Client: The target is a nuclear transport factor 2 family protein from Bacteroidota.

Target sequence: MRTTKEVWEHHCIAFANANIDDVMFDFADDAIYVTTNKVIKGKENIYKQYDNHFKSLEVGSTSKIVSETIEGEIVFFEWTADTPSIYIADGVDTFVIRDGFIVAQTVRGTVISKVK

Starting minibinder sequence: DEVEIVVYIRDDDGNEYEIVAREDPRANAGKVIYFFPQRPGRRFLFIIDFDEDGDSLELRVIAFNEDGKEVEYRFDADVPDADRLEFFIEIDDN

Co-folded model of the target and the binder:
Amino acid sequence: MRTTKEVWEHHCIAFANANIDDVMFDFADDAIYVTTNKVIKGKENIYKQYDNHFKSLEVGSTSKIVSETIEGEIVFFEWTADTPSIYIADGVDTFVIRDGFIVAQTVRGTVISKVK
Amino acid sequence: DEVEIVVYIRDDDGNEYEIVAREDPRANAGKVIYFFPQRPGRRFLFIIDFDEDGDSLELRVIAFNEDGKEVEYRFDADVPDADRLEFFIEIDDN
């Protein structure tokens, strides 16, 4: 059974590869995705979030994980994104990883538009 | 106090990439992970791991091709007094 750290590392590599099936392998079937005033329930609906992200990814974009804290079932990570159209300076996510799968993800970040 | 970590990459089709990460080694004691989508079918992942004092780093560069196959390059370096550190990669997908 994969540890929390093993799931986290695999997820980062799968995400970097934009491999939607490999990214979604990490999620439990009944996982939830939680953001400001919104809950997305189930692996199929979370798939749509990641699919939309990879389809909208702009050439020349950079994102980075600036810190990660791993404790028990929790991965807490802070991130930034800098794309031709937007900037996010304050990205913060938590994964809850149980039994080798992500059972919950929280996402927060402030989108700053570069378009006038 | 920031150091530019510059990776020059040439692939086997002759495409060239200059990819820059900027970090303060003393502010980022630990791991920073960069995601660089360059074009459809060519992506890079940088994992930069500074030692506790910020005096040295390990760099892992993972390159992905259109088929999703990956190749990894690893470097160890001292953080220079100058504000720039350069690495050179020639990718051989064969």

Consultant: All structures and outcomes here are computed rather than measured, with each change judged by its predicted effect on the interface.

Client: What does E23D do in the binder's second strand?

Consultant: The swap is predicted to be tolerated, with no real gain or loss. Glu23 forms a salt bridge with the target's Lys64, and the shorter aspartate still reaches it, although the binder's Tyr34 loses touch with target Thr62. Either acid seems to serve. The starting design remains the baseline.

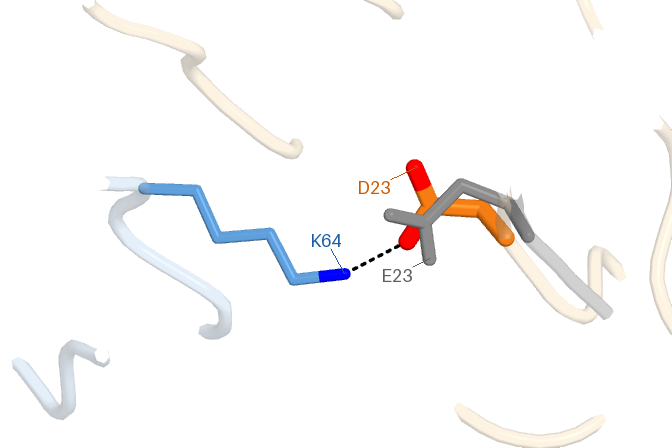
E23D beside target Lys64, with the old side chain in gray, the new one in orange and target residues in blue. These views use one predicted model apiece and draw its polar contacts as dashes; a bond that most other predictions lack is treated as absent in the text.

Client: What about L45K, in the fourth strand?

Consultant: It is predicted to be severely damaging. Leu45 rests against Ile13 and Ala16, a nonpolar patch on a target helix. With lysine there, the binder cannot be placed reliably on the target, plausibly because covering that patch would mean burying a charge. Leucine stays.

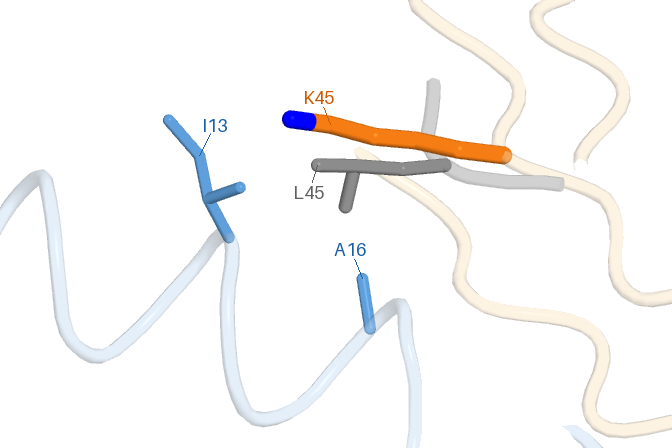
L45K with target Ile13 and Ala16.

Client: Suppose F35H and R43N come together, in the third and fourth strands.

Consultant: That variant underperforms in silico. Phe35 lies against the target's Phe15, Ala16, Ser63 and Ile65. Histidine keeps the backbone hydrogen bond to Ser63 and the contact with Phe15 and Ala16, but no longer covers Ser63 or Ile65. Asn43 gives up arginine's contact with target Asn17 and Ala18, and the binder's Leu45 slips off target Ile13. Both new side chains hydrogen-bond to the Ala16 backbone, which apparently fails to repay the lost packing. Neither swap can be blamed alone, and neither is kept.

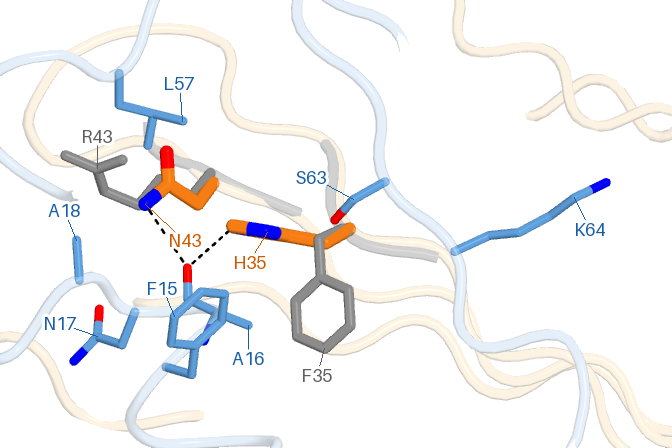
F35H and R43N among target Phe15, Ala16, Asn17, Ala18, Leu57, Ser63 and Lys64.

Client: And L45K combined with F64L, in the fifth strand?

Consultant: The predicted effect is strongly negative. In the baseline, the binder's Phe64 joins Leu45 over target Ile13 and Ala16 and also reaches Asn17. The variant has no dependable binding arrangement. Since L45K does this by itself, we learn little about leucine at 64, except that it offers no rescue. The baseline stands.

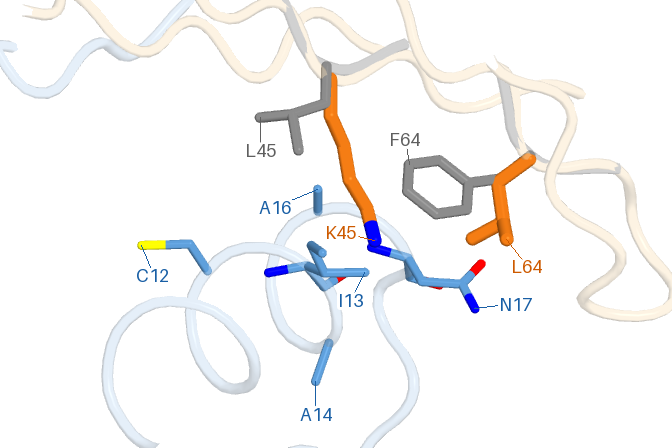
L45K and F64L laid onto the earlier design's pose, near target Cys12, Ile13, Ala14, Ala16 and Asn17.

Client: How does V32T fare, in the third strand?

Consultant: It outperforms the starting design by a wide margin in silico and becomes the baseline. Val32 only grazes the target's Lys64, Ile65 and Val66, and threonine only grazes Ile65 and Glu68, so its own contacts don't explain the gain.

The larger change is around it. The binder's Lys31 loses its salt bridge to target Glu68, and Ile33 moves from target Ile65 to Val66. Binder Tyr34 takes over the backbone pairing with Ile65 and reaches target Cys12, while binder Arg22 gains a hydrogen bond involving the backbone with target Lys64. The third strand appears to slide by one residue along the target's strand. Because neighboring side chains in a strand point opposite ways, that changes which ones face the target helix.

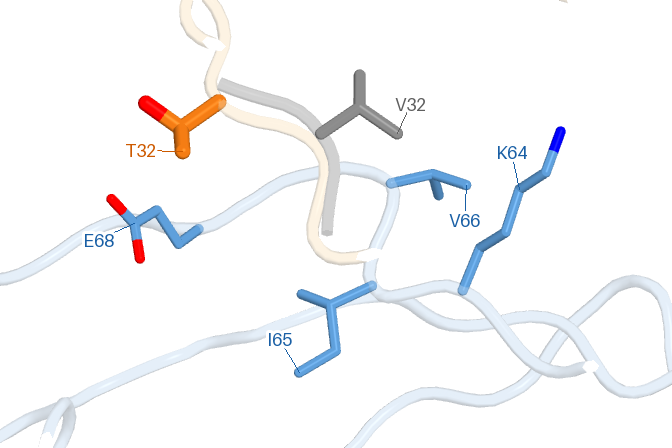
V32T near target Lys64, Ile65, Val66 and Glu68.

Client: What happens with Y34R on that same strand?

Consultant: This swap is predicted to stabilize the complex, and it is carried forward. Tyr34 touches the target's Cys12, Ile65 and Glu68 and hydrogen-bonds to Glu68. Arginine preserves the packing against Cys12 and Ile65 and the backbone pairing, while forming salt bridges with both Glu9 and Glu68. A long nonpolar stem with a positive tip seems well suited to a greasy spot bordered by acids. The binder's Arg22 loses its bond to target Lys64, but Gln38 gains a backbone hydrogen bond with target Gly60, extending the strand pairing.

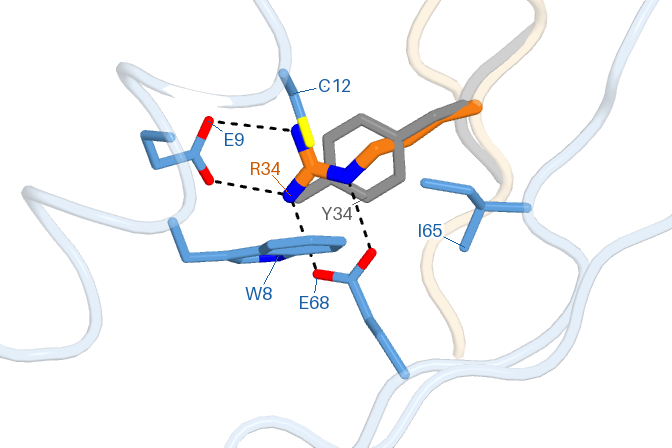
Y34R with target Trp8, Glu9, Cys12, Ile65 and Glu68.

Client: Next door, what does F35Y do?

Consultant: The predicted effect is neutral. In the current arrangement, Phe35 leans on the target's Lys64. Tyrosine does the same and adds a hydrogen bond to it, while the binder's Leu45 loses contact with target Cys12. An exposed hydrogen bond competes with water, which may be why this one brings no clear benefit. Phenylalanine stays.

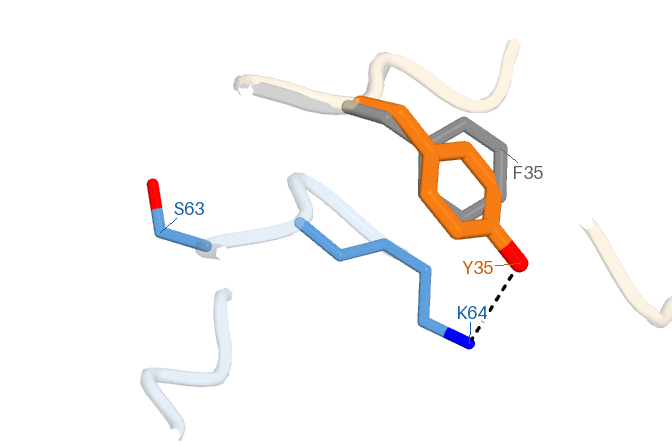
F35Y beside target Ser63 and Lys64.

Client: And the charge reversal R10E, in the first strand?

Consultant: It is predicted to be tolerated, performing about like the baseline. Neither arginine nor glutamate makes a consistent contact with the target, so the charge here seems to matter little. The swap is not adopted.

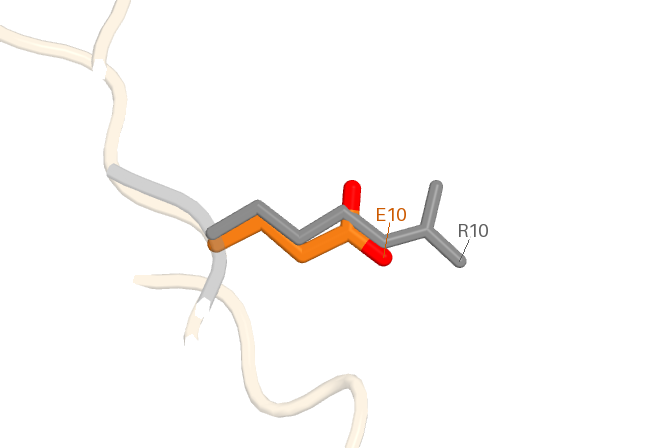
R10E, with no target residue close enough to be drawn.

Client: What about I19F in the second strand together with Q38F in the third?

Consultant: The pair is predicted to be advantageous, and both swaps enter the baseline. Position 19 has no lasting target contact before or after. Gln38 lies against the target's Leu57 and Ser61, whereas phenylalanine spreads over the loop residues Leu57, Glu58 and Val59 and keeps the backbone bonds to Gly60 and Ser61. The binder's Arg39 now touches target Gly60 and hydrogen-bonds to Thr62 and the Ser61 backbone, though binder Ile33 leaves target Val66. A ring covering that partly nonpolar loop is a plausible explanation, but the two swaps are not separated here.

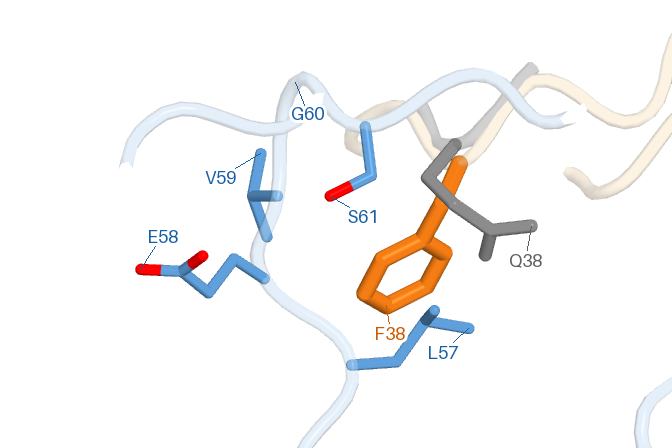
Q38F with target Leu57, Glu58, Val59, Gly60 and Ser61.

Client: How does R60Q do, in the fifth strand?

Consultant: In silico it runs about level with the baseline. Arg60 forms a salt bridge with the target's Glu9, and glutamine makes no persistent contact. The bridge looks dispensable, perhaps because the binder's Arg34 already pairs with that acid. Arg60 is retained.

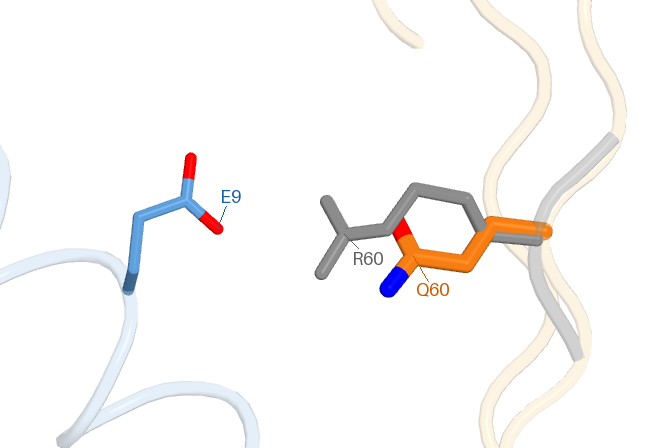
R60Q near target Glu9.

Client: What if the swap is L45D?

Consultant: Aspartate is predicted to destabilize the complex greatly, so it is dropped. Leu45 covers the target's Cys12, Ile13 and Ala16, while Asp45 reaches only Ala16. Farther off, the binder's Arg39 loses its hold on target Gly60, Ser61 and Thr62. With lysine also faring badly earlier, the likely lesson is that this patch favors a hydrophobic side chain over a charge of either sign.

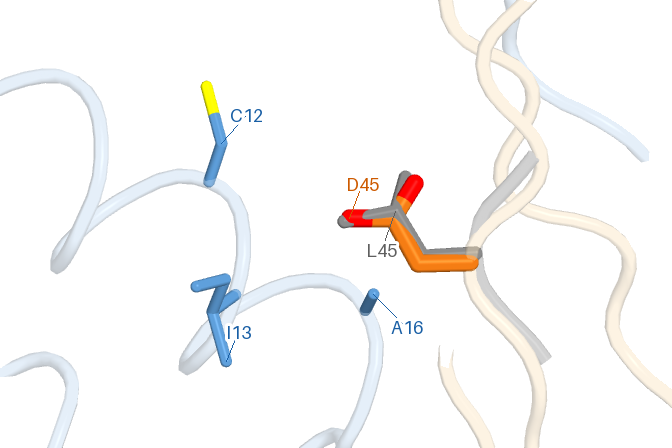
L45D with target Cys12, Ile13 and Ala16.

Client: And F64S?

Consultant: The predicted effect is negative. The Phe64 ring lies across the target's Ile13, Ala16 and Asn17, and serine replaces all that with a hydrogen bond to Asn17. The binder's Glu70 moves against target Ile13 but also comes near target Asp22, a like charge, and binder Arg39 again loses its contacts. A small polar group probably leaves too much of the helix uncovered. Phe64 stays.

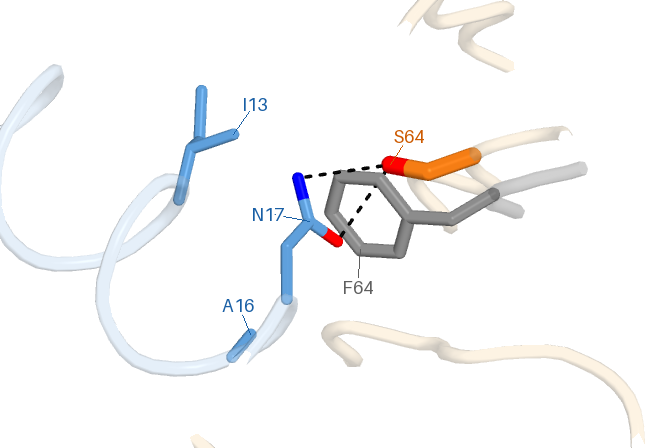
F64S with target Ile13, Ala16 and Asn17.

Client: What comes of R34H with R39Q, in the loop after the third strand?

Consultant: Together they underperform in silico and are set aside. His34 keeps the backbone pairing and the contact with target Cys12 and Ile65, but not the salt bridges to Glu9 and Glu68. Gln39 makes none of arginine's contacts with target Gly60, Ser61 and Thr62. The binder's Arg60 also parts from Glu9, and Thr32 from Glu68. Polar contacts disappear at both ends of the strand, so the cost cannot be assigned to one swap.

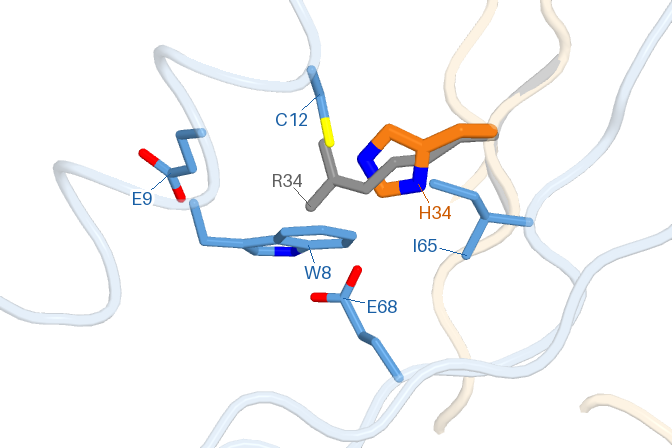
R34H with target Trp8, Glu9, Cys12, Ile65 and Glu68.

Client: How about R34N alone?

Consultant: It is predicted to be damaging, and arginine stays. Asparagine still pairs with and touches the target's Ile65, and it hydrogen-bonds to Glu68. However, it misses Cys12 and forms no salt bridges, and the binder's Arg60 lets go of target Glu9 too. This single swap suggests that reach and positive charge matter here, beyond simply being polar.

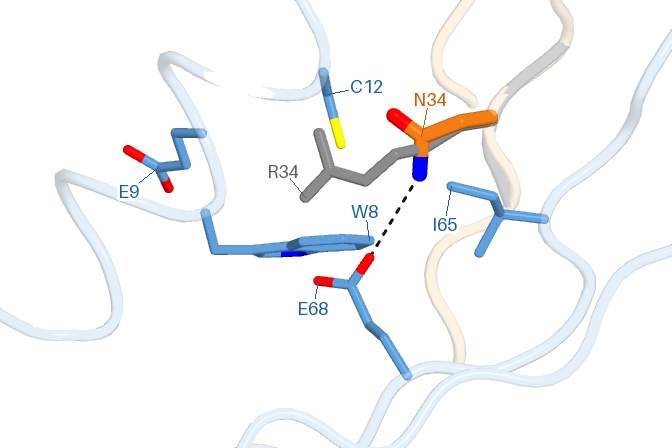
R34N with target Trp8, Glu9, Cys12, Ile65 and Glu68.

Client: What does F64N do?

Consultant: This variant is predicted to destabilize the complex. Asparagine touches and hydrogen-bonds to the target's Asn17 but abandons Ile13 and Ala16, and the binder's Arg39 contacts vanish as well. As with serine, a polar link to Asn17 seems a poor trade for the ring's nonpolar coverage. The baseline is unchanged.

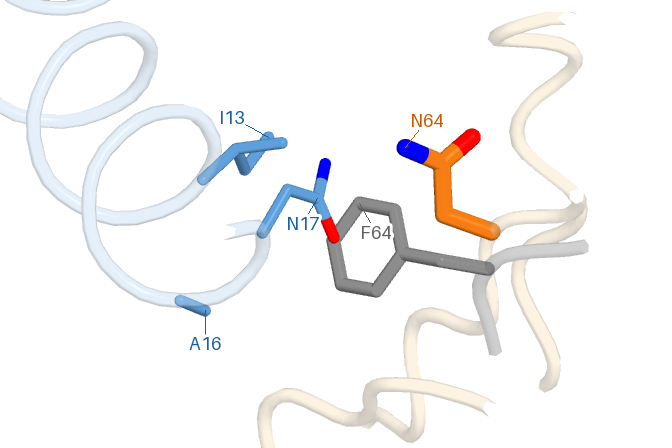
F64N with target Ile13, Ala16 and Asn17.

Client: And P37A, in the third strand?

Consultant: Alanine is predicted to be tolerated, without improving anything. Both it and proline merely brush the target's Ser61 and Thr62. The binder's Phe36 loses its packing against target Ser63, at no evident cost. Proline's rigidity appears unnecessary, though it remains in the baseline.

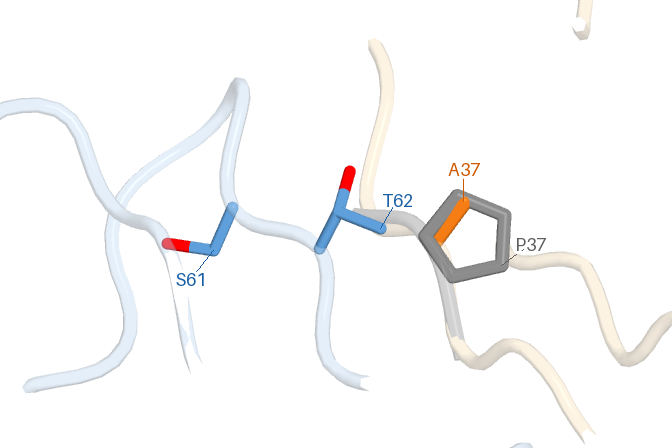
P37A beside target Ser61 and Thr62.

Client: What about changing both its neighbors, with F36L and F38Q?

Consultant: The predicted effect is negative, so both rings stay. Phe36 sits between the target's helix and strand, touching Cys12, Phe15, Ala16, Ser63 and Ile65, much as Phe35 does in the starting design. Leucine keeps the backbone bond to Ser63 but packs only against Phe15 and Ala16. Gln38 returns to target Leu57 and Ser61, releasing Glu58 and Val59, and the binder's Arg39 disengages. The backbone pairing survives, which points to lost side-chain contact, although each swap's share is unknown.

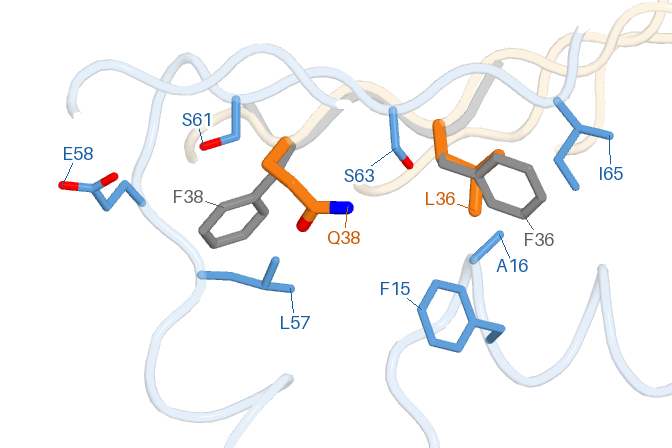
F36L and F38Q with target Phe15, Ala16, Leu57, Glu58, Ser61, Ser63 and Ile65.

Client: And F36Y with F64Y?

Consultant: The double tyrosine variant underperforms in silico. Tyr36 keeps most of phenylalanine's contacts but trades packing against target Cys12 for a hydrogen bond to its backbone. Tyr64 keeps its packing and adds a bond to the backbone of target Ile13. The binder's Arg39 loses its contacts. Helix backbone groups are usually already hydrogen-bonded, so the hydroxyls may gain little for the cost of leaving water. Either swap could be responsible, and neither is adopted.

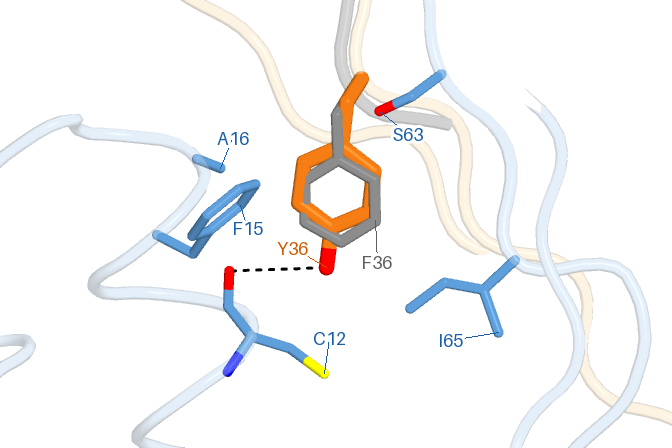
F36Y with target Cys12, Phe15, Ala16, Ser63 and Ile65.

Client: What happens with R34A and R43H?

Consultant: That combination is predicted to be highly damaging. Ala34 retains only the backbone bond and contact with target Ile65, losing Cys12 and the salt bridges to Glu9 and Glu68. His43 still touches target Asn17 but not Ala18. The binder's Thr32, Ile33 and Arg39 also lose contact with target Glu68, Lys64 and Gly60, respectively. The result fits the other replacements of Arg34, but R43H may contribute. Both arginines stay.

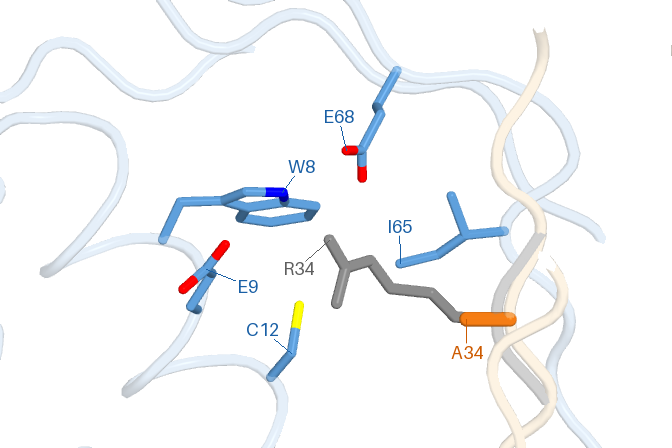
R34A with target Trp8, Glu9, Cys12, Ile65 and Glu68.

Client: Which design is best overall?

Consultant: The one carrying I19F, V32T, Y34R and Q38F. It far outperforms the starting design in silico and has a confidently predicted interface, though whether it really binds is unknown.

Final sequence: DEVEIVVYIRDDDGNEYEFVAREDPRANAGKTIRFFPFRPGRRFLFIIDFDEDGDSLELRVIAFNEDGKEVEYRFDADVPDADRLEFFIEIDDN

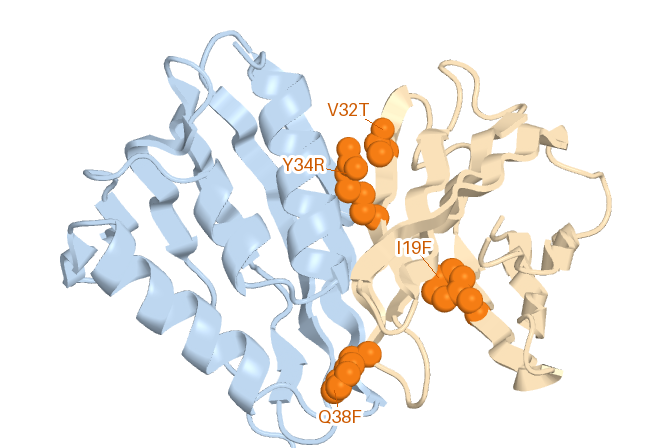
The whole final complex, with the target in pale blue, the binder in pale orange and side chains that differ from the start as orange spheres.

Client: So what does this target want from a binder?

Consultant: The predictions favor a strand that pairs with the target's backbone at Gly60, Ser61, Ser63 and Ile65, through binder positions 38, 36 and 34. Threonine at 32 appears to encourage that alignment. Position 34 favors a long, positive side chain that lies over target Cys12 and Ile65 and reaches Glu9 and Glu68.

They also favor hydrophobic cover for the target's Cys12, Ile13, Phe15 and Ala16, supplied by the binder's Phe36, Leu45 and Phe64. Binder Phe38 against the target's Leu57 to Val59 loop looks useful, as do Arg39 and Arg43 at the rim, though the evidence for these and for Phe36 comes from paired swaps. The tested changes at binder positions 10, 23, 37 and 60, and F35Y, make little predicted difference.

The predictions argue against a charge at 45, small polar residues at 64, short neutral residues at 34, and adding hydroxyls at both 36 and 64. Over this target's helix, they consistently favor keeping nonpolar packing over exchanging it for a hydrogen bond.